# Nanobody mutations at the interface with a Bacillales replication-relaxation protein

The target was a replication-relaxation protein from Bacillales, possibly a single domain of it. Its binding site combined the end of a helix, several strands and the neighbouring loops.

Target sequence: MNINMKDKKREEAILLSLRRCDYLTREQLQKMHNLGQTRNAQRILYSMSEYVSSFTDEKKKIYYLNAEGRERVQAEKVRKKTAMVTHYLMRNDLFIIKGRPSTWENEVKIELPGTKTSIIADAAYTFNKIHCFVEVDYKQSMRKNAAKIKKYQQLSTINPQFNLIWVTTTHYRKNKIESLCAELNYKAYLWEDLK

The binder was a nanobody (VHH) of 122 residues, with this starting sequence: EVQLVESGGGVVQPGGSLRLSCAASGFTISSYHMYWYRQAAGIERELIASIFSDGRTHYVDSVKGRFTISRDNSENTMYLQMNSLRAEDTGLYYCASLEPDYFRVSDETFYWGQGTLVTVSS

Computed backbone of the complex, before any changes:
């Protein structure tokens, strides 16, 4: 009896994680939930095929909610674009390494009062009452990254009490982003260090 | 109930000085970020000066060295001392406030005053 309830609680938690995160790899799901080693995690996820679909991208199995799963957990967004999958996986690795903060929200809009300027952060969360904004750089032009950082600089003239967190893919890109962020409270991560 | 009331606006010649006041009620100004915005006719409001809850200040380049933001916590009042006034300083001046722990989201997260008019003309 208690074993069946634990299995149902874990299944619900997995579905809610997929609702929040859009796409997750098996390894990410193992870090987030008690799925044991690879074979046991595969078995559990296969058993959830009524609600969870998968595909392979770059030799990784990537899981997402199917239509039945979205209905079960009242998810509204449908995302099947593989070009954006890596972006979400990078964001999700930061979410996991930060301990899955309960305040974490994806795609957060910030409007700068008294202007028409806005920022859409890839995610935001709160740590020790300090706001943290998350930006993921996967193959974006550095000109677009610089423009977004300039908007955060403008935000800092209104409220300086935030941290700007970047996740990027190469040392070259990390160094460029750090240079642009020099006057902000920032941290830049290489994605390879978050995995 | 939070209220911000500006005063001290008027007509002044180029090179003159004015001191604006913003009397606050419903909160303690030393606990908030406080701001002066201005709006010239036909354009968007612009932030010109800030005094943060920790006492640090920020100014836009066009007023730096000429304007000074300050506060008197015993009177719960913020000030803007405006020196060396120019024609382009003409506009409606607003005070605004923001709770430091409240971070995003829109104009609705600021408390705004009604504004005081400053006219710089020869």
């Amino acid at each position: 009896m208690n074993i069946n309830m634990k299995d149902k609680k874990r299944e619900e938690a997995i579905l809610l994680s997929l609702r929040r995160c859009d796409y997750l790899t098996r390894e990410q799901l193992q870090k987030m939930h008690n799925l044991g080693q690879t074979r046991n995690a595969q078995r559990i996820l296969y058993s959830m095929s009524e609600y969870v679909s998968s595909f392979t991208d770059e030799k990784k199995k990537i899981y997402y909610l199917n239509a039945e799963g979205r209905e079960r957990v009242q998810a509204e967004k449908v995302r099947k674009k593989t070009a954006m999958v890596t972006h979400y996986l990078m964001r999700n690795d930061l979410f996991i390494i930060k301990g899955r903060p309960s305040t974490w929200e994806n795609e957060v809009k910030i409007e700068l009062p008294g202007t028409k300027t806005s920022i859409i952060a890839d995610a935001a969360y709160t740590f020790n009452k300090i706001h943290c904004f998350v930006e993921v750089d996967y193959k974006q032009s550095m000109r677009k990254n610089a423009a977004k950082i300039k908007k955060y600089q403008q935000l800092s003239t209104i409220n300086p009490q935030f941290n700007l967190i970047w996740v990027t893919t190469t040392h070259y890109r990390k160094n460029k982003i750090e240079s642009l962020c020099a006057e902000l409270n920032y941290k830049a991560y290489l994605w390879e260090d978050l995995k | 109930e939070v209220q911000l009331v500006e005063s001290g606006g008027g007509v002044v010649q180029p090179g003159g000085s004015l001191r604006l006041s913003c009397a606050a009620s419903g909160f303690t100004i030393s606990s908030y970020h406080m701001y002066w915005y201005r709006q010239a006719a036909g354009i968007e409001r612009e932030l010109i000066a800030s005094i943060f809850s920790d006492g640090r200040t920020h100014y836009v380049d066009s007023v730096k060295g000429r304007f000074t933001i300050s506060r008197d916590n015993s009177e719960n009042t913020m000030y803007l001392q405006m020196n060396s006034l120019r024609a382009e300083d003409t506009g409606l001046y607003y005070c605004a406030s923001l709770e430091p722990d409240y971070f995003r989201v829109s104009d609705e997260t600021f408390y705004w005053g009604q504004g005081t008019l400053v006219t710089v003309s020869s």

Residues are numbered sequentially along each chain, not by an antibody scheme. All structures and effects reported here were computed from a structural model and remain unverified by experiment.

In the starting complex, the binder's CDR1 and CDR2 loops gathered around target T157 and I158, at the helix end, and target N159 and P160 just beyond it. CDR3 reached target H131, F133 and E105, while framework residues met the target's P113–K116 loop. Each design was made from, and compared with, the best one so far, termed the parent.

## CDR2 beside the helix end

Given H58Y, the binder was predicted to bind the target better. The histidine, in CDR2, had rested against target T157, and the tyrosine kept that partner. Nearby, binder F52 gained contact with target I158, while framework E44 lost its packing against target T115. The larger ring may have covered the threonine more fully and helped to seat CDR2 on the helix. H58Y was carried forward.

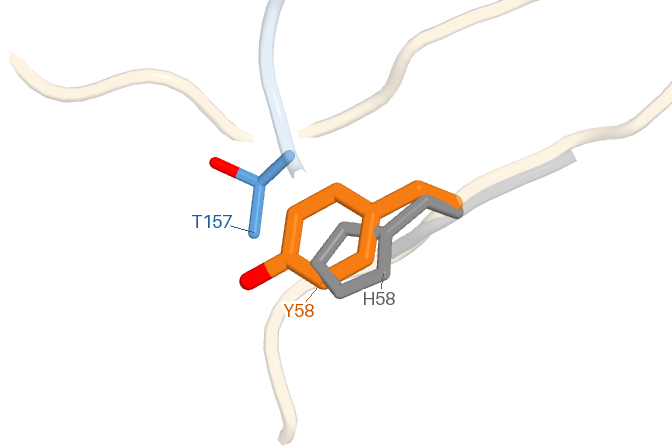
H58Y beside target T157, with the old side chain in gray, the new one in orange and the target in blue. In every panel, a dashed line is a polar contact in that particular model; only those that persist from model to model count as bonds in the text.

## CDR3 along the strands

The F103L variant's predicted grip on the target was about as tight as the parent's. In CDR3, the phenylalanine had lain against target H131, F133, L155, N159 and F162, of which leucine retained only H131 and F133. The backbone of binder Y102 gained a hydrogen bond to target H131, and that of binder P100 lost its bond to target N159. The broad aromatic contact was apparently replaceable, and the parent was retained.

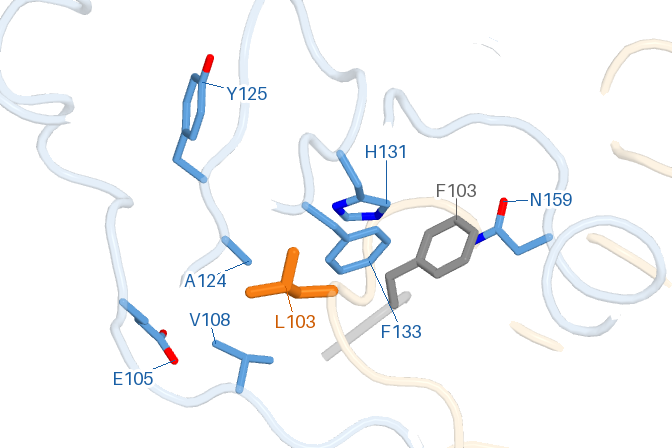
F103L among target residues including V108, H131, F133 and N159.

With V105L, the complex was expected to form about as readily as before. This CDR3 valine had only grazed target K109, I110 and E111. The longer leucine reached the hydrophobic side chains of target I110 and L155, and its backbone hydrogen-bonded to that of target E111. The added contacts looked chemically suitable and did not explain the lack of benefit. The mutation was not kept.

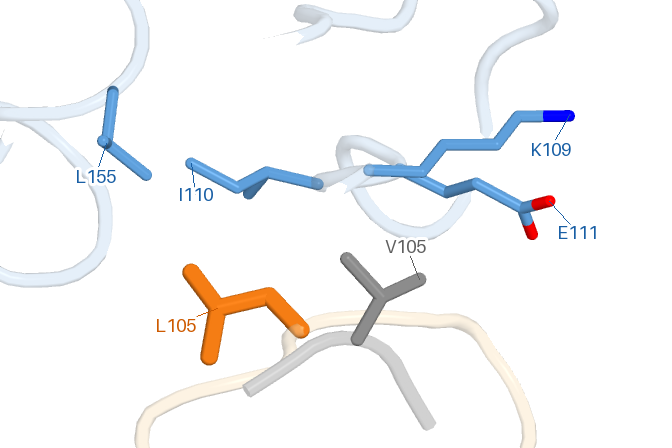
V105L with target K109, I110, E111 and L155.

## Hydrogen bonds from CDR1 and CDR3

The computed effect of H33T was to lower affinity. In CDR1, the histidine had both lain against target N159 and hydrogen-bonded to it. The variant could not be placed reliably on the target, so its contacts were unknown. Threonine can also form hydrogen bonds, but its short, branched side chain probably could not match the reach or flat surface of the imidazole ring. H33 stayed.

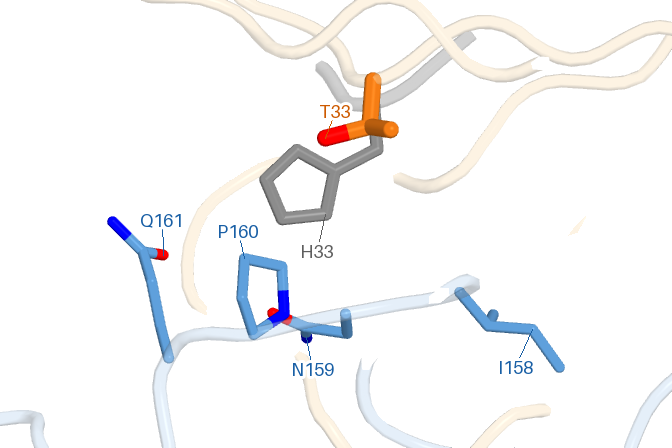
H33T near target I158, N159, P160 and Q161.

Given D101N, the design was expected to roughly equal the parent in binding. This CDR3 residue hydrogen-bonded to target H131 through its backbone, both as aspartate and as asparagine. A main-chain bond need not depend on side-chain charge, which plausibly explained why exchanging the carboxylate for an amide mattered so little. The parent was unchanged.

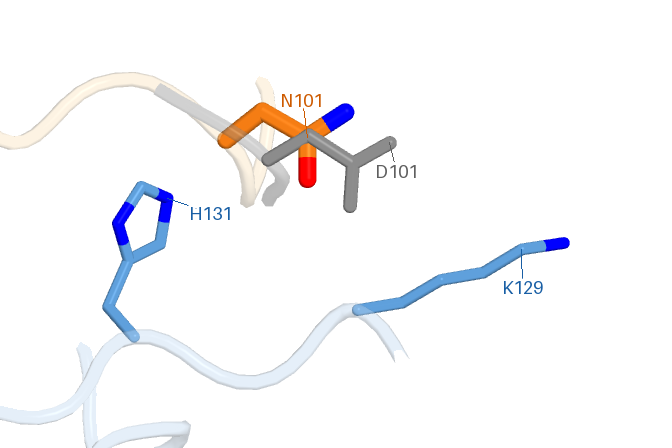
D101N with target K129 and H131.

When Y35E was modelled, the complex was strongly destabilized. The CDR1 tyrosine had packed against target I158 and hydrogen-bonded to its backbone, whereas the glutamate variant had no trustworthy bound arrangement. Tyrosine offers a ring for nonpolar contact and a hydroxyl that can donate a hydrogen bond. Glutamate offers neither, and would probably have brought a poorly accommodated charge next to the isoleucine. The mutation was rejected.

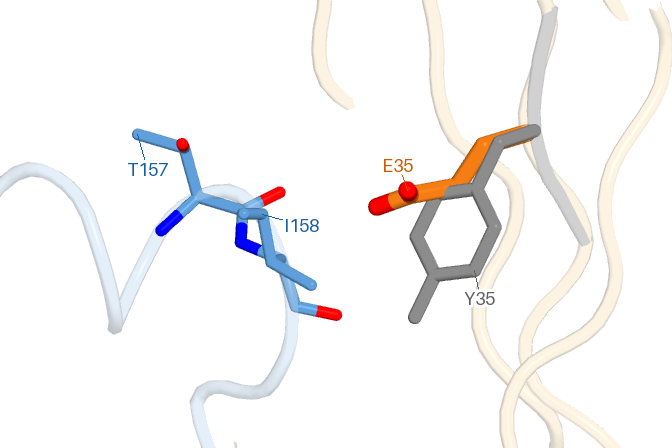
Y35E, with the variant laid onto the parent's pose, beside target T157 and I158.

## Side-chain bulk in CDR3 and CDR2

With F103G, the binder was predicted to bind much as the parent did. Glycine gave up the ring's packing and made only glancing contact with target H131, F133 and N159. Binder L98 came to rest against target N159, while the backbone of binder P100 lost its hydrogen bond to that residue. Tolerance of both leucine and glycine suggested that the phenylalanine contributed little net benefit in this parent, despite its extensive contacts. F103G was not adopted.

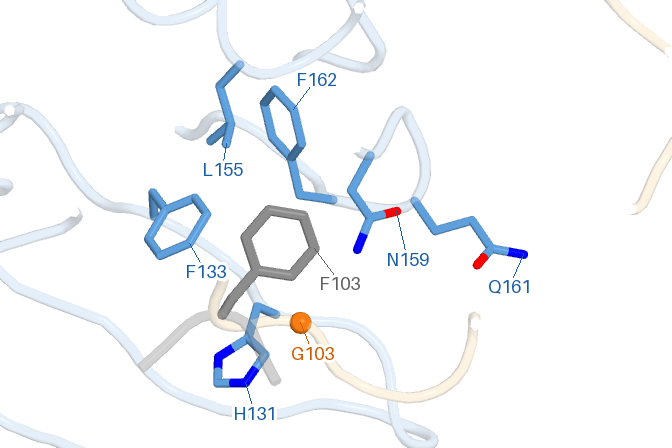
F103G among target residues including H131, F133, L155, N159 and F162.

The F52S variant's modelled hold on the target was far looser than the parent's. The CDR2 phenylalanine had spanned target T157, I158 and P160, where the helix gives way to a loop. With serine, no dependable placement of the binder emerged. A small polar side chain presumably could not cover the methyl groups and proline ring that this surface presented. F52 was retained.

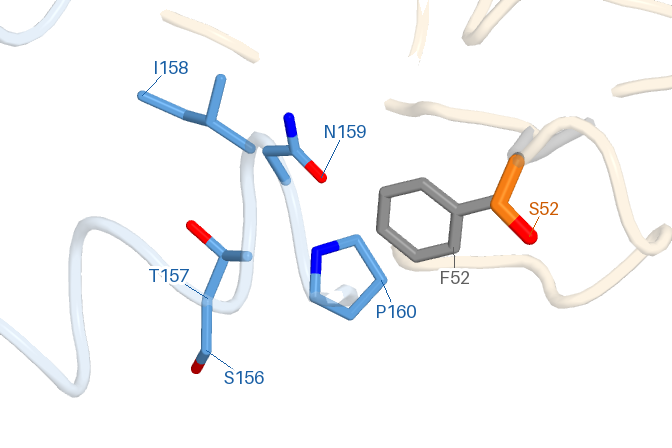
F52S beside the target stretch from S156 to P160.

After S53W, the complex was predicted to form about as readily as the parent's. Serine at this CDR2 position had merely brushed target Q161, and the much larger tryptophan did no more. Elsewhere, framework Y37 and W112 gained packing against target P113, and the backbone of binder Y102 bonded to target N159, without evident benefit. Position 53 seemed to have room for bulk but little to put it against, and the serine stayed.

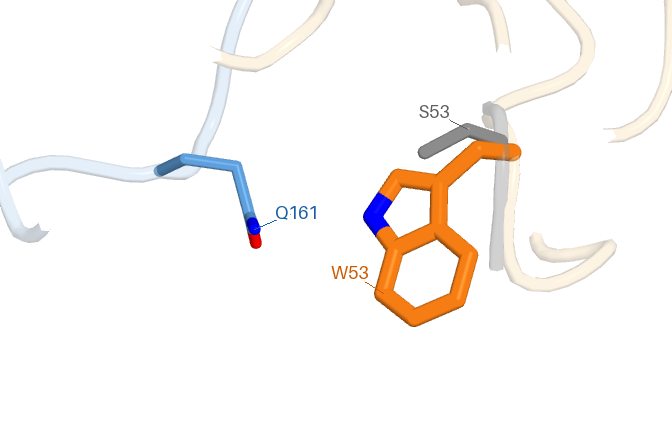
S53W near target Q161.

## The margins of CDR3 and CDR2

The computed effect of Y102T was to raise affinity. The CDR3 tyrosine had made only marginal contact with target H131 and N159, whereas the threonine's backbone hydrogen-bonded to H131. Binder framework residues Y37, E44 and R45 gained packing against target P113, T115 and G114, respectively, and binder F103 lost contact with target F133.

Because the new bond came from the main chain, the smaller, β-branched residue may have acted by changing how the loop, and with it the framework, sat on the target. The bond alone was an unlikely explanation, since it had also appeared with F103L to no advantage. Y102T was carried forward, making H58Y/Y102T the parent.

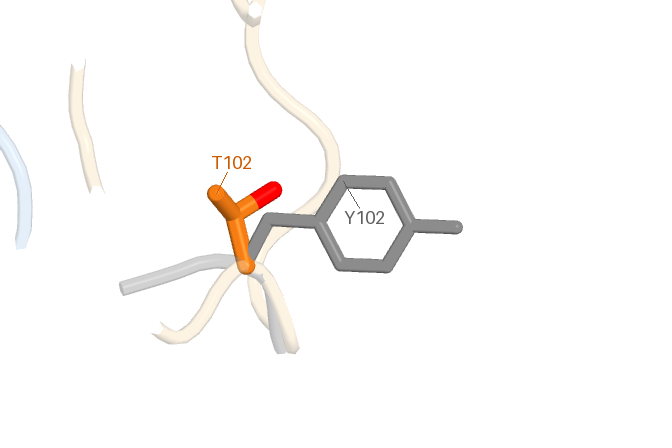
Y102T, with no target residue close enough to be drawn.

Given R56K, the design was expected to bind about as well as its parent. The arginine, in CDR2, had only skimmed target P160, and lysine found no consistent partner. The exchange preserved the positive charge and gave up very little contact, consistent with a peripheral role. It was not kept.

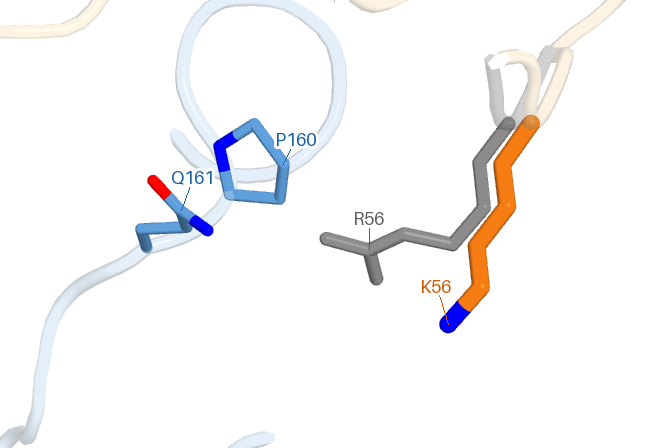
R56K near target P160 and Q161.

## Hydrophobic packing across the site

When F52M was modelled, the complex was destabilized. Where the phenylalanine had covered target T157, I158 and P160, methionine held only P160. Binder H33 gained a hydrogen bond to target Q161, and binder S106 lost contact with target E111. Together with the serine result, this suggested that a flexible hydrophobic chain was only a partial substitute, and that a broad, rigid ring suited the helix end better. F52 again stayed.

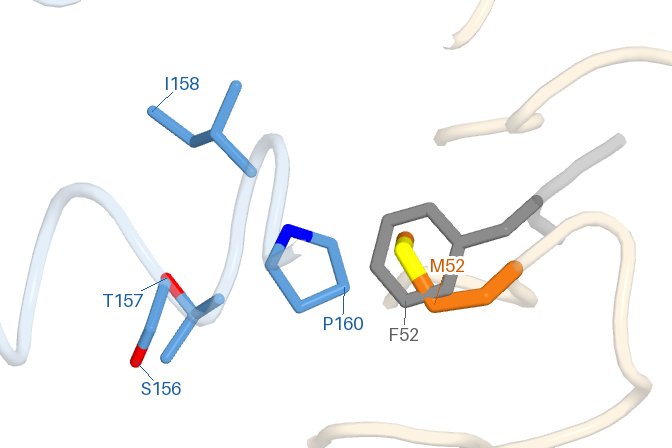
F52M with target S156, T157, I158 and P160.

Given F103L, the H58Y/Y102T binder was predicted to bind the target better. In this parent, the phenylalanine lay against target A124, Y125 and H131. Leucine instead contacted target V108, H131 and F133, a largely nonpolar patch on the strands. The backbone of binder T102 added a hydrogen bond to target N159, while binder V105 lost its packing against target L155.

The same mutation had been neutral earlier, and the two parents differed only by Y102T. The neighbouring threonine had probably repositioned residue 103 so that a compact, branched side chain fitted better than a ring. F103L was carried forward, giving H58Y/Y102T/F103L.

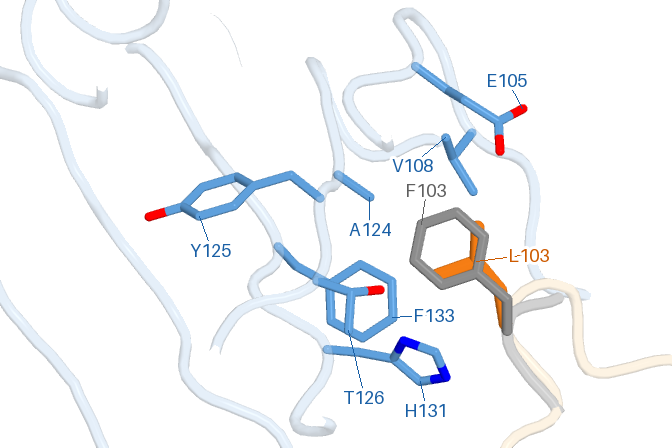
F103L among target residues including V108, A124, Y125, H131 and F133.

The F110A variant's predicted grip was looser than the parent's. This CDR3 phenylalanine had bridged target P113 and I158, linking the loop to the helix end, and alanine kept no lasting contact with the target. A new main-chain hydrogen bond between binder S106 and target E111 evidently did not compensate. A methyl group was probably too small to fill the space between those nonpolar residues, and F110 was retained.

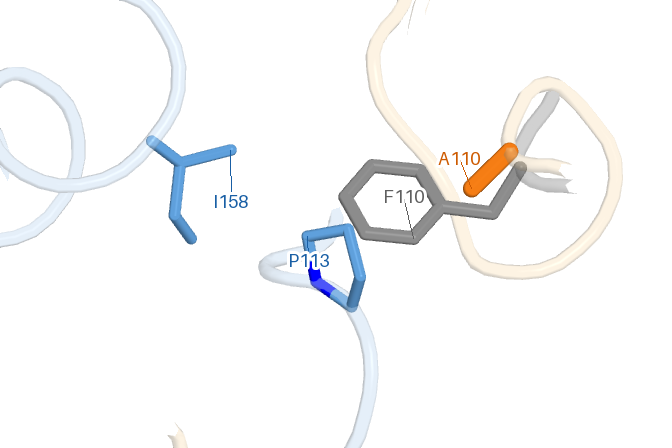
F110A with target P113 and I158.

## Charged residues of CDR3

With D107H, the complex was expected to form about as readily as before. The aspartate had leaned on target P113 and hydrogen-bonded to the backbone of target G114, whereas histidine made only faint contact with target E111 and P113. The contacts did not explain why this loss was tolerated, although exposed hydrogen bonds often contribute little because water competes for them. The parent was unchanged.

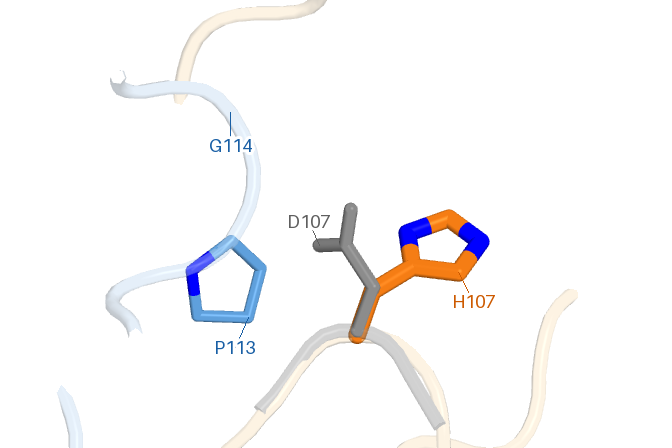
D107H beside target P113 and G114.

When R104Q was modelled, the complex was greatly destabilized. The arginine had formed a salt bridge with target E105 while lying against target V108. Glutamine preserved the V108 contact but, being neutral and shorter, could not form the ion pair. Loss of the charge pairing was therefore the most likely cause, and R104 was kept.

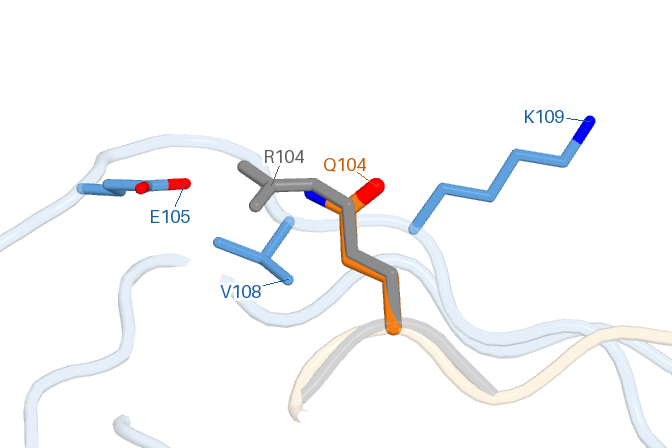
R104Q with target E105, V108 and K109.

## The interface as a whole

The best design was H58Y/Y102T/F103L, which was predicted to bind far better than the starting nanobody and whose interface was modelled with confidence.

Final sequence: EVQLVESGGGVVQPGGSLRLSCAASGFTISSYHMYWYRQAAGIERELIASIFSDGRTYYVDSVKGRFTISRDNSENTMYLQMNSLRAEDTGLYYCASLEPDTLRVSDETFYWGQGTLVTVSS

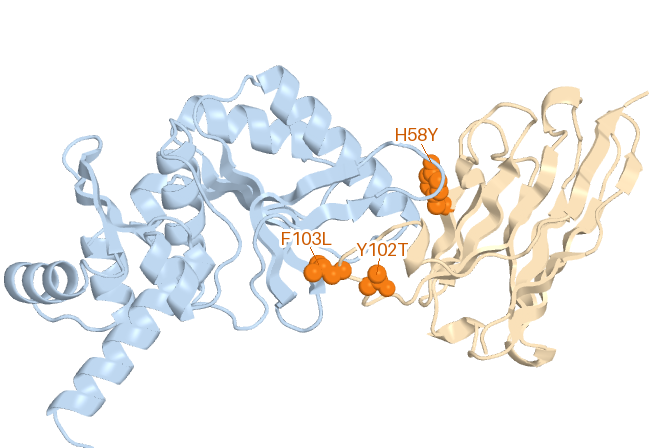
The whole final complex, with the target in pale blue, the binder in pale orange and the side chains changed by H58Y/Y102T/F103L as orange spheres.

At the target's helix end, the predictions favored a cluster of binder rings: H33 hydrogen-bonding to target N159, Y35 engaging target I158 and its backbone, F52 covering target T157, I158 and P160, and F110 bridging target I158 and P113. Against target T157, tyrosine was preferred to histidine at binder position 58.

Along the strands, they favored a positively charged arginine at binder position 104 to pair with target E105, threonine at 102 and, with that threonine present, leucine at 103 against target V108, H131 and F133. This part of CDR3 held target H131 and N159 through backbone hydrogen bonds, so loop shape probably mattered alongside side-chain chemistry. Binder positions 53, 56, 101, 105 and 107 tolerated the single substitution tried at each, without gain.

The changes to avoid, according to the predictions, were above all an acidic residue in place of Y35, a small polar one in place of F52 and loss of the charge at R104. Methionine at 52, threonine at 33 and alanine at 110 were also disfavored, though less severely.